The target is a DUF5655 domain-containing protein.

Target sequence: MAATAIERIQADDTAREIFEILQGALAQLGGHEIEEKQGSLHVTNGRAFLAIHPRSGAVLLNLVTSEPIVSERIRKTEQVSKNRWHNEIVIRTTAEVDAELAGWLRQAYALTT

Starting minibinder sequence: MKKVKFWIDYVYDYIDDRFYIQFRTPEGVGLSVEYKPNASKKEVARLRKELLKEIKKYGKENGLELTQEKSKNQ

A model of the two together, with the target as the first chain:
Amino acid sequence: MAATAIERIQADDTAREIFEILQGALAQLGGHEIEEKQGSLHVTNGRAFLAIHPRSGAVLLNLVTSEPIVSERIRKTEQVSKNRWHNEIVIRTTAEVDAELAGWLRQAYALTT
Amino acid sequence: MKKVKFWIDYVYDYIDDRFYIQFRTPEGVGLSVEYKPNASKKEVARLRKELLKEIKKYGKENGLELTQEKSKNQ
């Protein structure tokens, strides 16, 4: 029986700690919901703006933005439509949930408002 | 007349749960057509033909000579 994304995160001490700090950053954005998908969590405010993927000792985030995020921290960008970009970042420590990431989360959240 | 190369990509946006047939150039994504996850092969083919018709119209309206290339993603 396959574990859910939330179960996989909660079972990994590092991923769990990252996720706890990340939830704090998400709470500062405004109203949102977290939905269990197959193998990931989607964070929504009427529309999904963030996917969270469990990884061993980490979480992988995919942020949806209207322009690509240009940074060494972004391992991959993908234009999925004219004004929608997916941006992947791996978070390996709680310190990496920082002001820069919070700013990118605000950019993604803004697409839902 | 300016020459522009283009190709057609099929893209799934897993976060938005949307499928697209996309007109692409070196400059990025141009025209696109959304289709449903359960669309038949026949429906997808019809939408592709409609997109190509719109691409041809776009080229004519903008004085472009469009040349289709094979997609690197397929």

All structures and binding outcomes here are computed by a model, and none has been measured.

Round 1. Should we expect the binder mutation K57A to boost binding?

Result: No, expect about the same binding. Position 57 lies in the binder's helix, where neither lysine nor alanine makes lasting contact with the target. The starting sequence remains the working design, the best so far and the basis for each comparison.

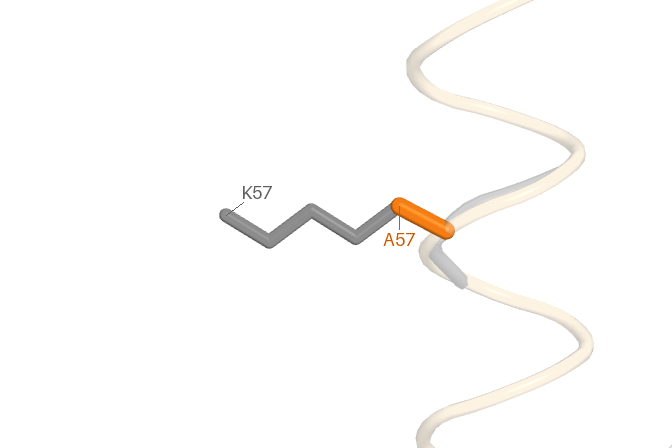
K57A with the old binder overlaid on the new pose, old side chain gray and new orange; target residues, blue in these close-ups, are too distant to appear. Throughout, dashed lines are the polar contacts of just the one model drawn; the discussion ignores those that don't recur across predictions.

Round 2. In what direction, if any, would D17E + G30A move predicted binding?

Result: Upward. Asp17, in the binder's second strand, has no steady partner, whereas the longer glutamate reaches a salt bridge with target Lys37. Ala30, in the third strand, only grazes target Lys82. The new bridge is a plausible cause, though neither mutation is tested alone. Both enter the working design.

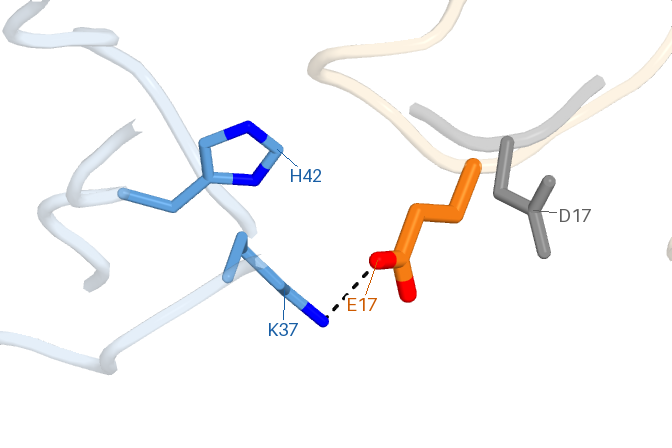
D17E beside target Lys37 and His42.

Round 3. Does E17L + R24T leave predicted affinity intact?

Result: No, it drops. Leucine gives up the salt bridge and just brushes target Lys37 and His42. Further along the same strand, Thr24 loses the arginine's hydrogen bond to the backbone of target Gln79. Either loss could contribute, and the pair is dropped.

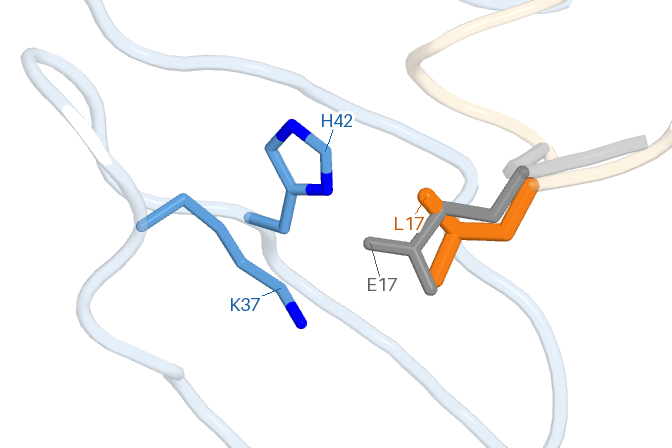
E17L beside target Lys37 and His42.

Round 4. Does V29H bring about stronger predicted binding than the working design has?

Result: No, it weakens sharply. The binder's loop residue Val29 rests against target Gln79, Ser81 and Lys82 and makes a backbone hydrogen bond to Gln79. Histidine retains only the Lys82 contact, suggesting that a larger, polar ring sits poorly here. Val29 stays.

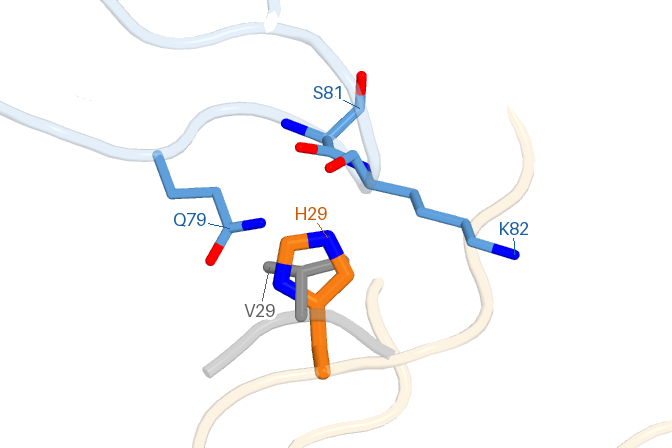
V29H with target Gln79, Ser81 and Lys82.

Round 5. Is the D13N variant predicted to bind better, worse or the same?

Result: About the same. In the binder's first strand, asparagine preserves the aspartate's contact with target Val80 and hydrogen bond to target His86, so the negative charge appears dispensable. With no gain, Asp13 stays.

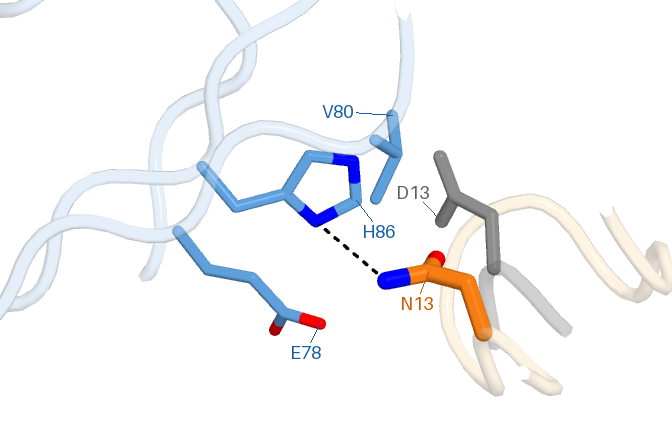
D13N with target Glu78, Val80 and His86.

Round 6. Should we expect D13L + Y20F to boost binding?

Result: No, expect a steep decline, with no reliable bound pose. Leucine cannot make Asp13's hydrogen bond to target His86. Phenylalanine lacks the hydroxyl of second-strand Tyr20, which hydrogen-bonds to target Arg47 and lies against Val80, Ser81 and Arg84. Both polar groups may matter, but their effects cannot be separated. Neither mutation is kept.

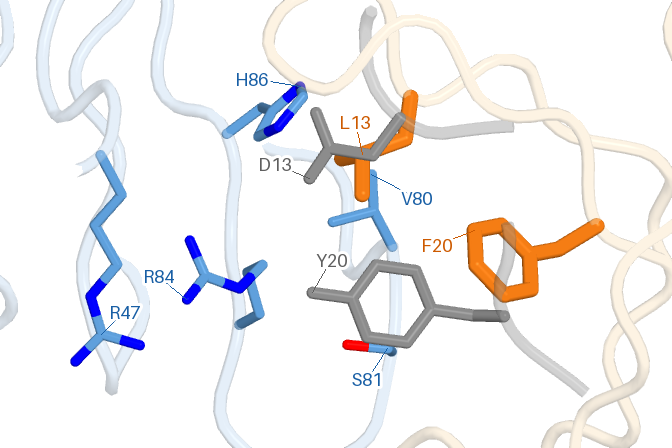
D13L + Y20F with target Arg47, Val80, Ser81, Arg84 and His86.

Round 7. Which way, if at all, would D16S move predicted binding?

Result: Upward. The binder's loop residue Asp16 forms salt bridges with target Arg47 and Arg84, while serine only skims them. Binder Ser32 gains a hydrogen bond to the backbone of target Lys82, but the contacts do not clearly explain the improvement. D16S joins the working design.

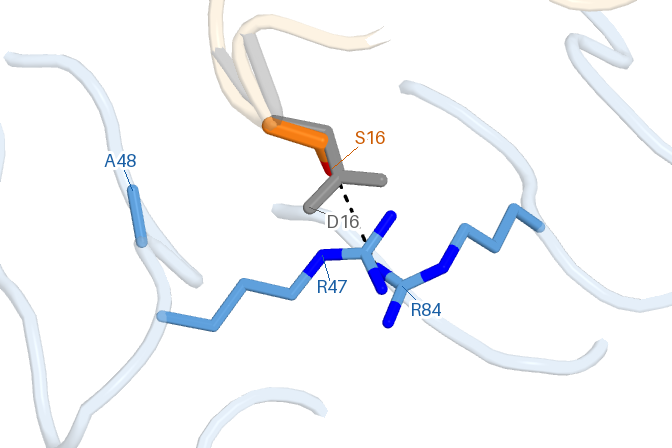
D16S with target Arg47, Ala48 and Arg84.

Round 8. Does Y14S + S32Y leave predicted affinity intact?

Result: No, it falls steeply, and the model cannot place the binder with confidence. The binder's loop residue Tyr14 lies against target Ala51, His53 and His86 and hydrogen-bonds to His53 and Asn62, a span serine cannot cover. Tyrosine at third-strand position 32 may also crowd target Ser81 and Lys82. The pair is discarded.

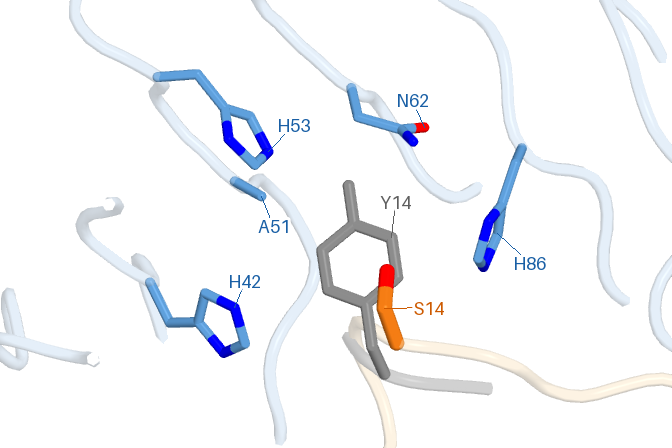
Y14S with target His42, Ala51, His53, Asn62 and His86.

Round 9. Does R24F bring about stronger predicted binding?

Result: No, it weakens greatly, leaving no dependable pose. Binder Arg24 now makes only glancing contact with target Gln79, so lost contacts hardly explain this. A rigid aromatic ring may be difficult to accommodate there. Arg24 stays.

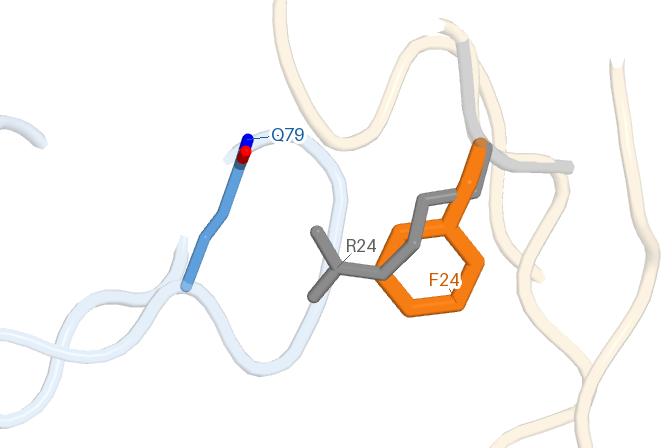
R24F overlaid on the earlier design's pose, beside target Gln79.

Round 10. Is the I15L variant predicted to be better, worse or the same?

Result: About the same. The binder's loop residue Ile15 nestles against target Ala48, Ala51, Asn62, Val64 and His86. Leucine trades Asn62 for His42 and keeps the rest, so this partly hydrophobic patch seems to accept either shape. Ile15 is retained.

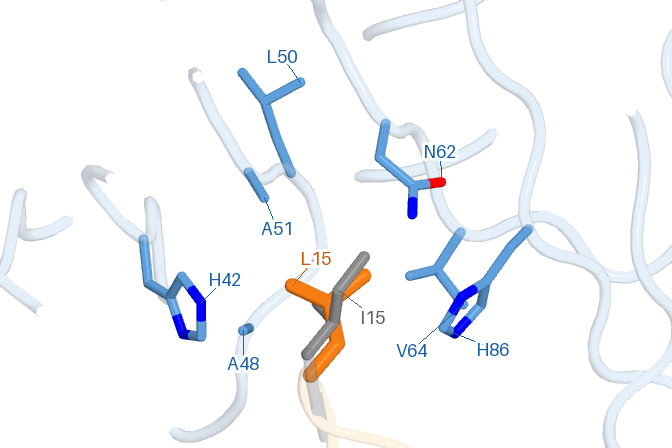
I15L with target His42, Ala48, Leu50, Ala51, Asn62, Val64 and His86.

Round 11. Should we expect R18M + V29D to boost binding?

Result: No, expect a large decline. Methionine removes the positive charge that second-strand Arg18 holds near target Arg47, which should help in principle. Asp29, however, touches only target Gln79, losing the backbone hydrogen bond and the contacts with Ser81 and Lys82. Round 4 makes position 29 the likelier cause, without proving it. Both are dropped.

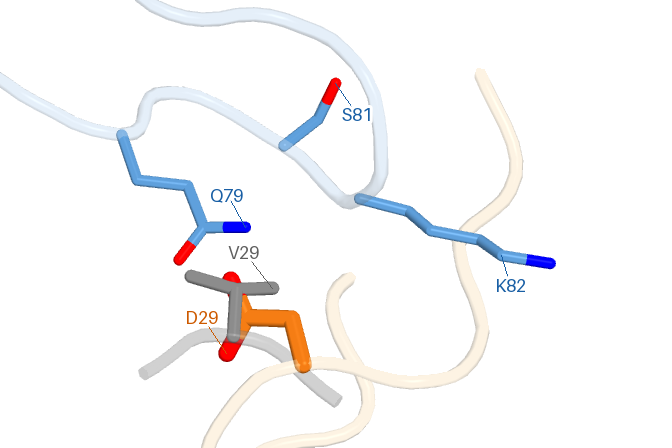
V29D with target Gln79, Ser81 and Lys82.

Round 12. In what direction, if any, would D13S + V29I move predicted binding?

Result: Far downward, with no trustworthy pose. Ser13 may be too short for the hydrogen bond to target His86, and isoleucine's extra carbon may disturb the fit against target Gln79, Ser81 and Lys82. Either could be responsible, and neither is kept.

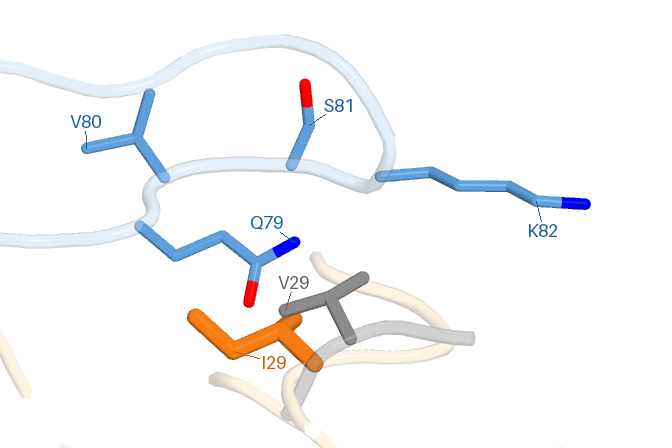
V29I with target Gln79, Val80, Ser81 and Lys82.

Round 13. Does S16G + R24I leave predicted affinity intact?

Result: Yes, essentially intact. Gly16 replaces serine's faint contacts with a backbone hydrogen bond to target Arg47, while Ile24 has no steady partner. Unless the two effects cancel, neither original side chain is essential, which suggests that round 9 reflects phenylalanine's presence more than arginine's absence. The working design is unchanged.

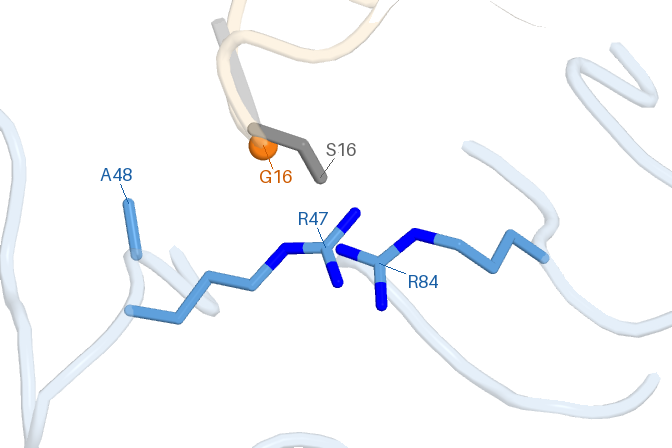
S16G with target Arg47, Ala48 and Arg84.

Round 14. Does E17R bring about stronger predicted binding?

Result: No, it weakens drastically, and no convincing pose emerges. Arginine puts a positive charge where binder Glu17 pairs with target Lys37, probably turning attraction into repulsion. This single mutation supports the reading of rounds 2 and 3 that the salt bridge matters. Glu17 stays.

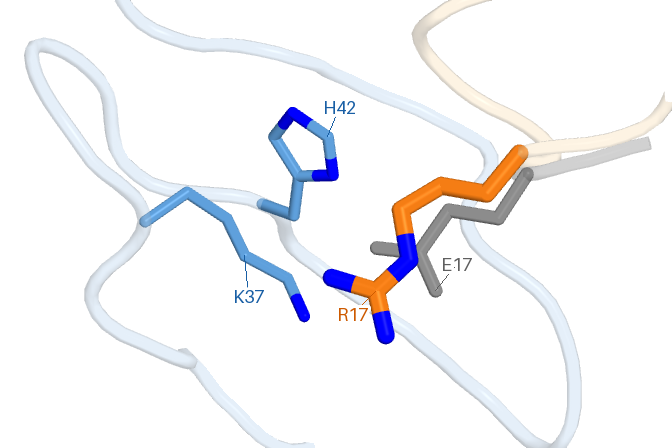
E17R beside target Lys37 and His42.

Round 15. Is the E17W + Y20V variant predicted to be better, worse or the same?

Result: Much worse, and its placement is uncertain. Tryptophan cannot form the salt bridge with target Lys37. Valine lacks both Tyr20's hydroxyl for bonding to target Arg47 and the ring that lies against Val80 and Ser81. The blame cannot be divided, and both are rejected.

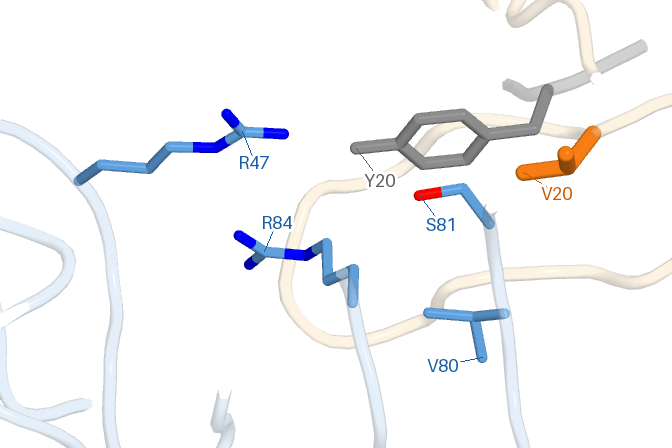
Y20V with target Arg47, Val80, Ser81 and Arg84.

Round 16. Should we expect Y14N + I15M to boost binding?

Result: No, expect a large decline. Met15 spreads across target His42, Ala48, Phe49, Leu50, Ala51, Val64 and His86. Asn14 only brushes target His42, losing the tyrosine's packing and its hydrogen bonds to His53 and Asn62. As in round 8, losing the ring is a plausible but unisolated cause. The pair is set aside.

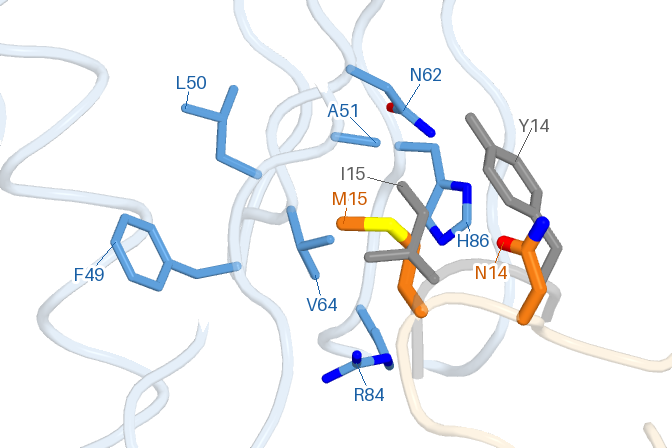
Y14N + I15M with target Phe49, Leu50, Ala51, Asn62, Val64, Arg84 and His86.

Round 17. Which way, if at all, would Q22N move predicted binding?

Result: Upward. In the binder's second strand, both amides hydrogen-bond to the backbone of target Val80, whose packing partner shifts from binder Tyr20 to binder Val11. The shorter side chain may let the strands sit closer or hold the bond with less flexibility. Q22N joins the working design.

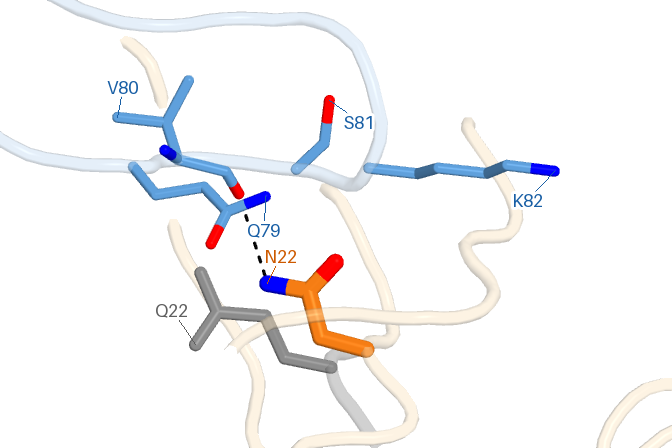
Q22N with target Gln79, Val80, Ser81 and Lys82.

Round 18. Does S16D leave predicted affinity intact?

Result: Yes, it is about the same. Ser16 now hydrogen-bonds to target Arg84, and aspartate restores the salt bridges with Arg47 and Arg84. Those bridges again bring no gain, although serine's advantage from round 7 does not reappear in this background. Ser16 stays.

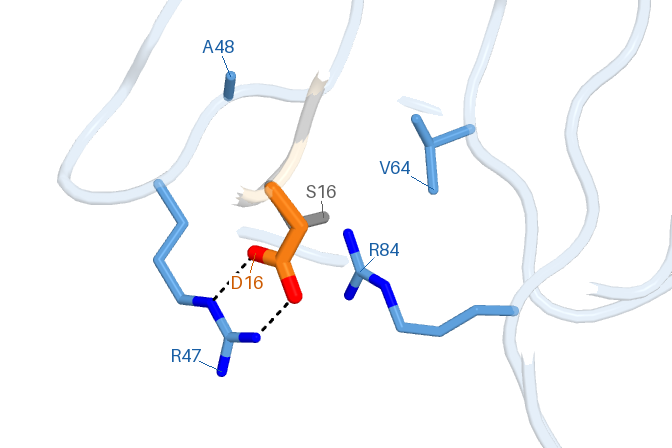
S16D with target Arg47, Ala48, Val64 and Arg84.

Round 19. Does I15S bring about stronger predicted binding?

Result: No, it weakens. Serine keeps contact with target Ala48 and Val64 and adds a hydrogen bond to Arg84, but leaves Ala51, Asn62 and His86. Binder Tyr14 also loses its hold on target His53. Since leucine is tolerated, hydrophobic bulk seems to be what is missing. Ile15 stays.

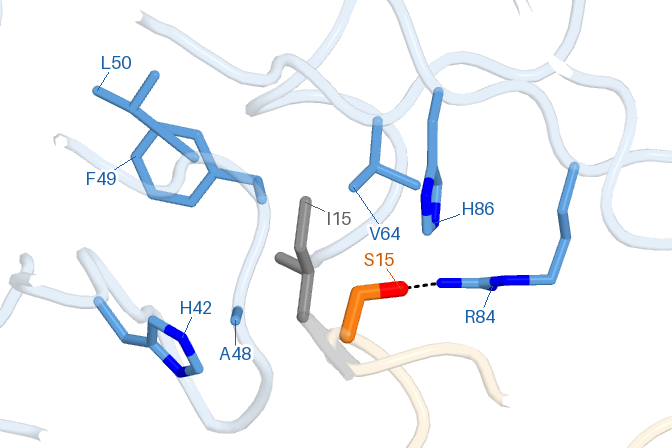
I15S with target His42, Ala48, Phe49, Leu50, Val64, Arg84 and His86.

The best design overall comes from round 17 and carries D16S + D17E + Q22N + G30A. It is predicted to bind far better than the starting design, with a confidently modelled interface.

Final sequence: MKKVKFWIDYVYDYISERFYINFRTPEGVALSVEYKPNASKKEVARLRKELLKEIKKYGKENGLELTQEKSKNQ

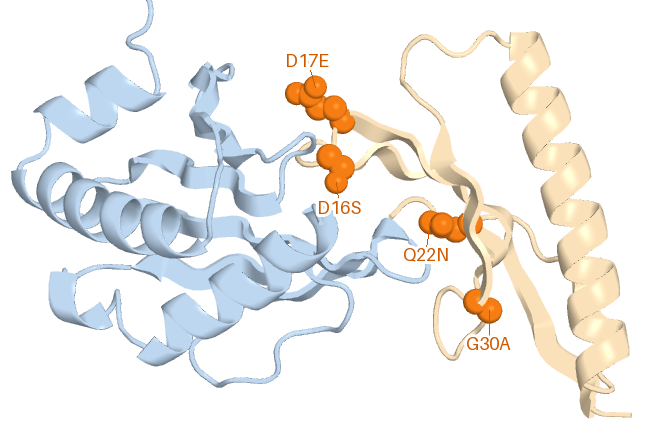
The final complex, with the target pale blue, the binder pale orange and side chains that differ from the start as orange spheres.

The predictions favor a binder that covers two neighboring parts of this target. On the surface formed by target Ala48, Ala51, His53, Asn62, Val64 and His86, they favor tyrosine at binder position 14, isoleucine or leucine at 15, and aspartate or asparagine at 13. Along target Gln79 to Lys82, they favor compact binder residues: Val29 for packing, and Asn22 and Ser32 for hydrogen bonds to the target's backbone.

Among the target's positive residues, Lys37 is best met by glutamate at binder position 17. Arg47 and Arg84 take hydrogen bonds from binder Tyr20, and Arg47 also pairs with binder Glu34, but an acid at position 16 offers no predicted advantage over serine.

The clearest things to avoid in the binder are arginine at 17, phenylalanine at 24, histidine at 29 and serine at 15. Replacing Tyr14 or Tyr20 also fares badly in the predictions, though that evidence comes only from paired mutations.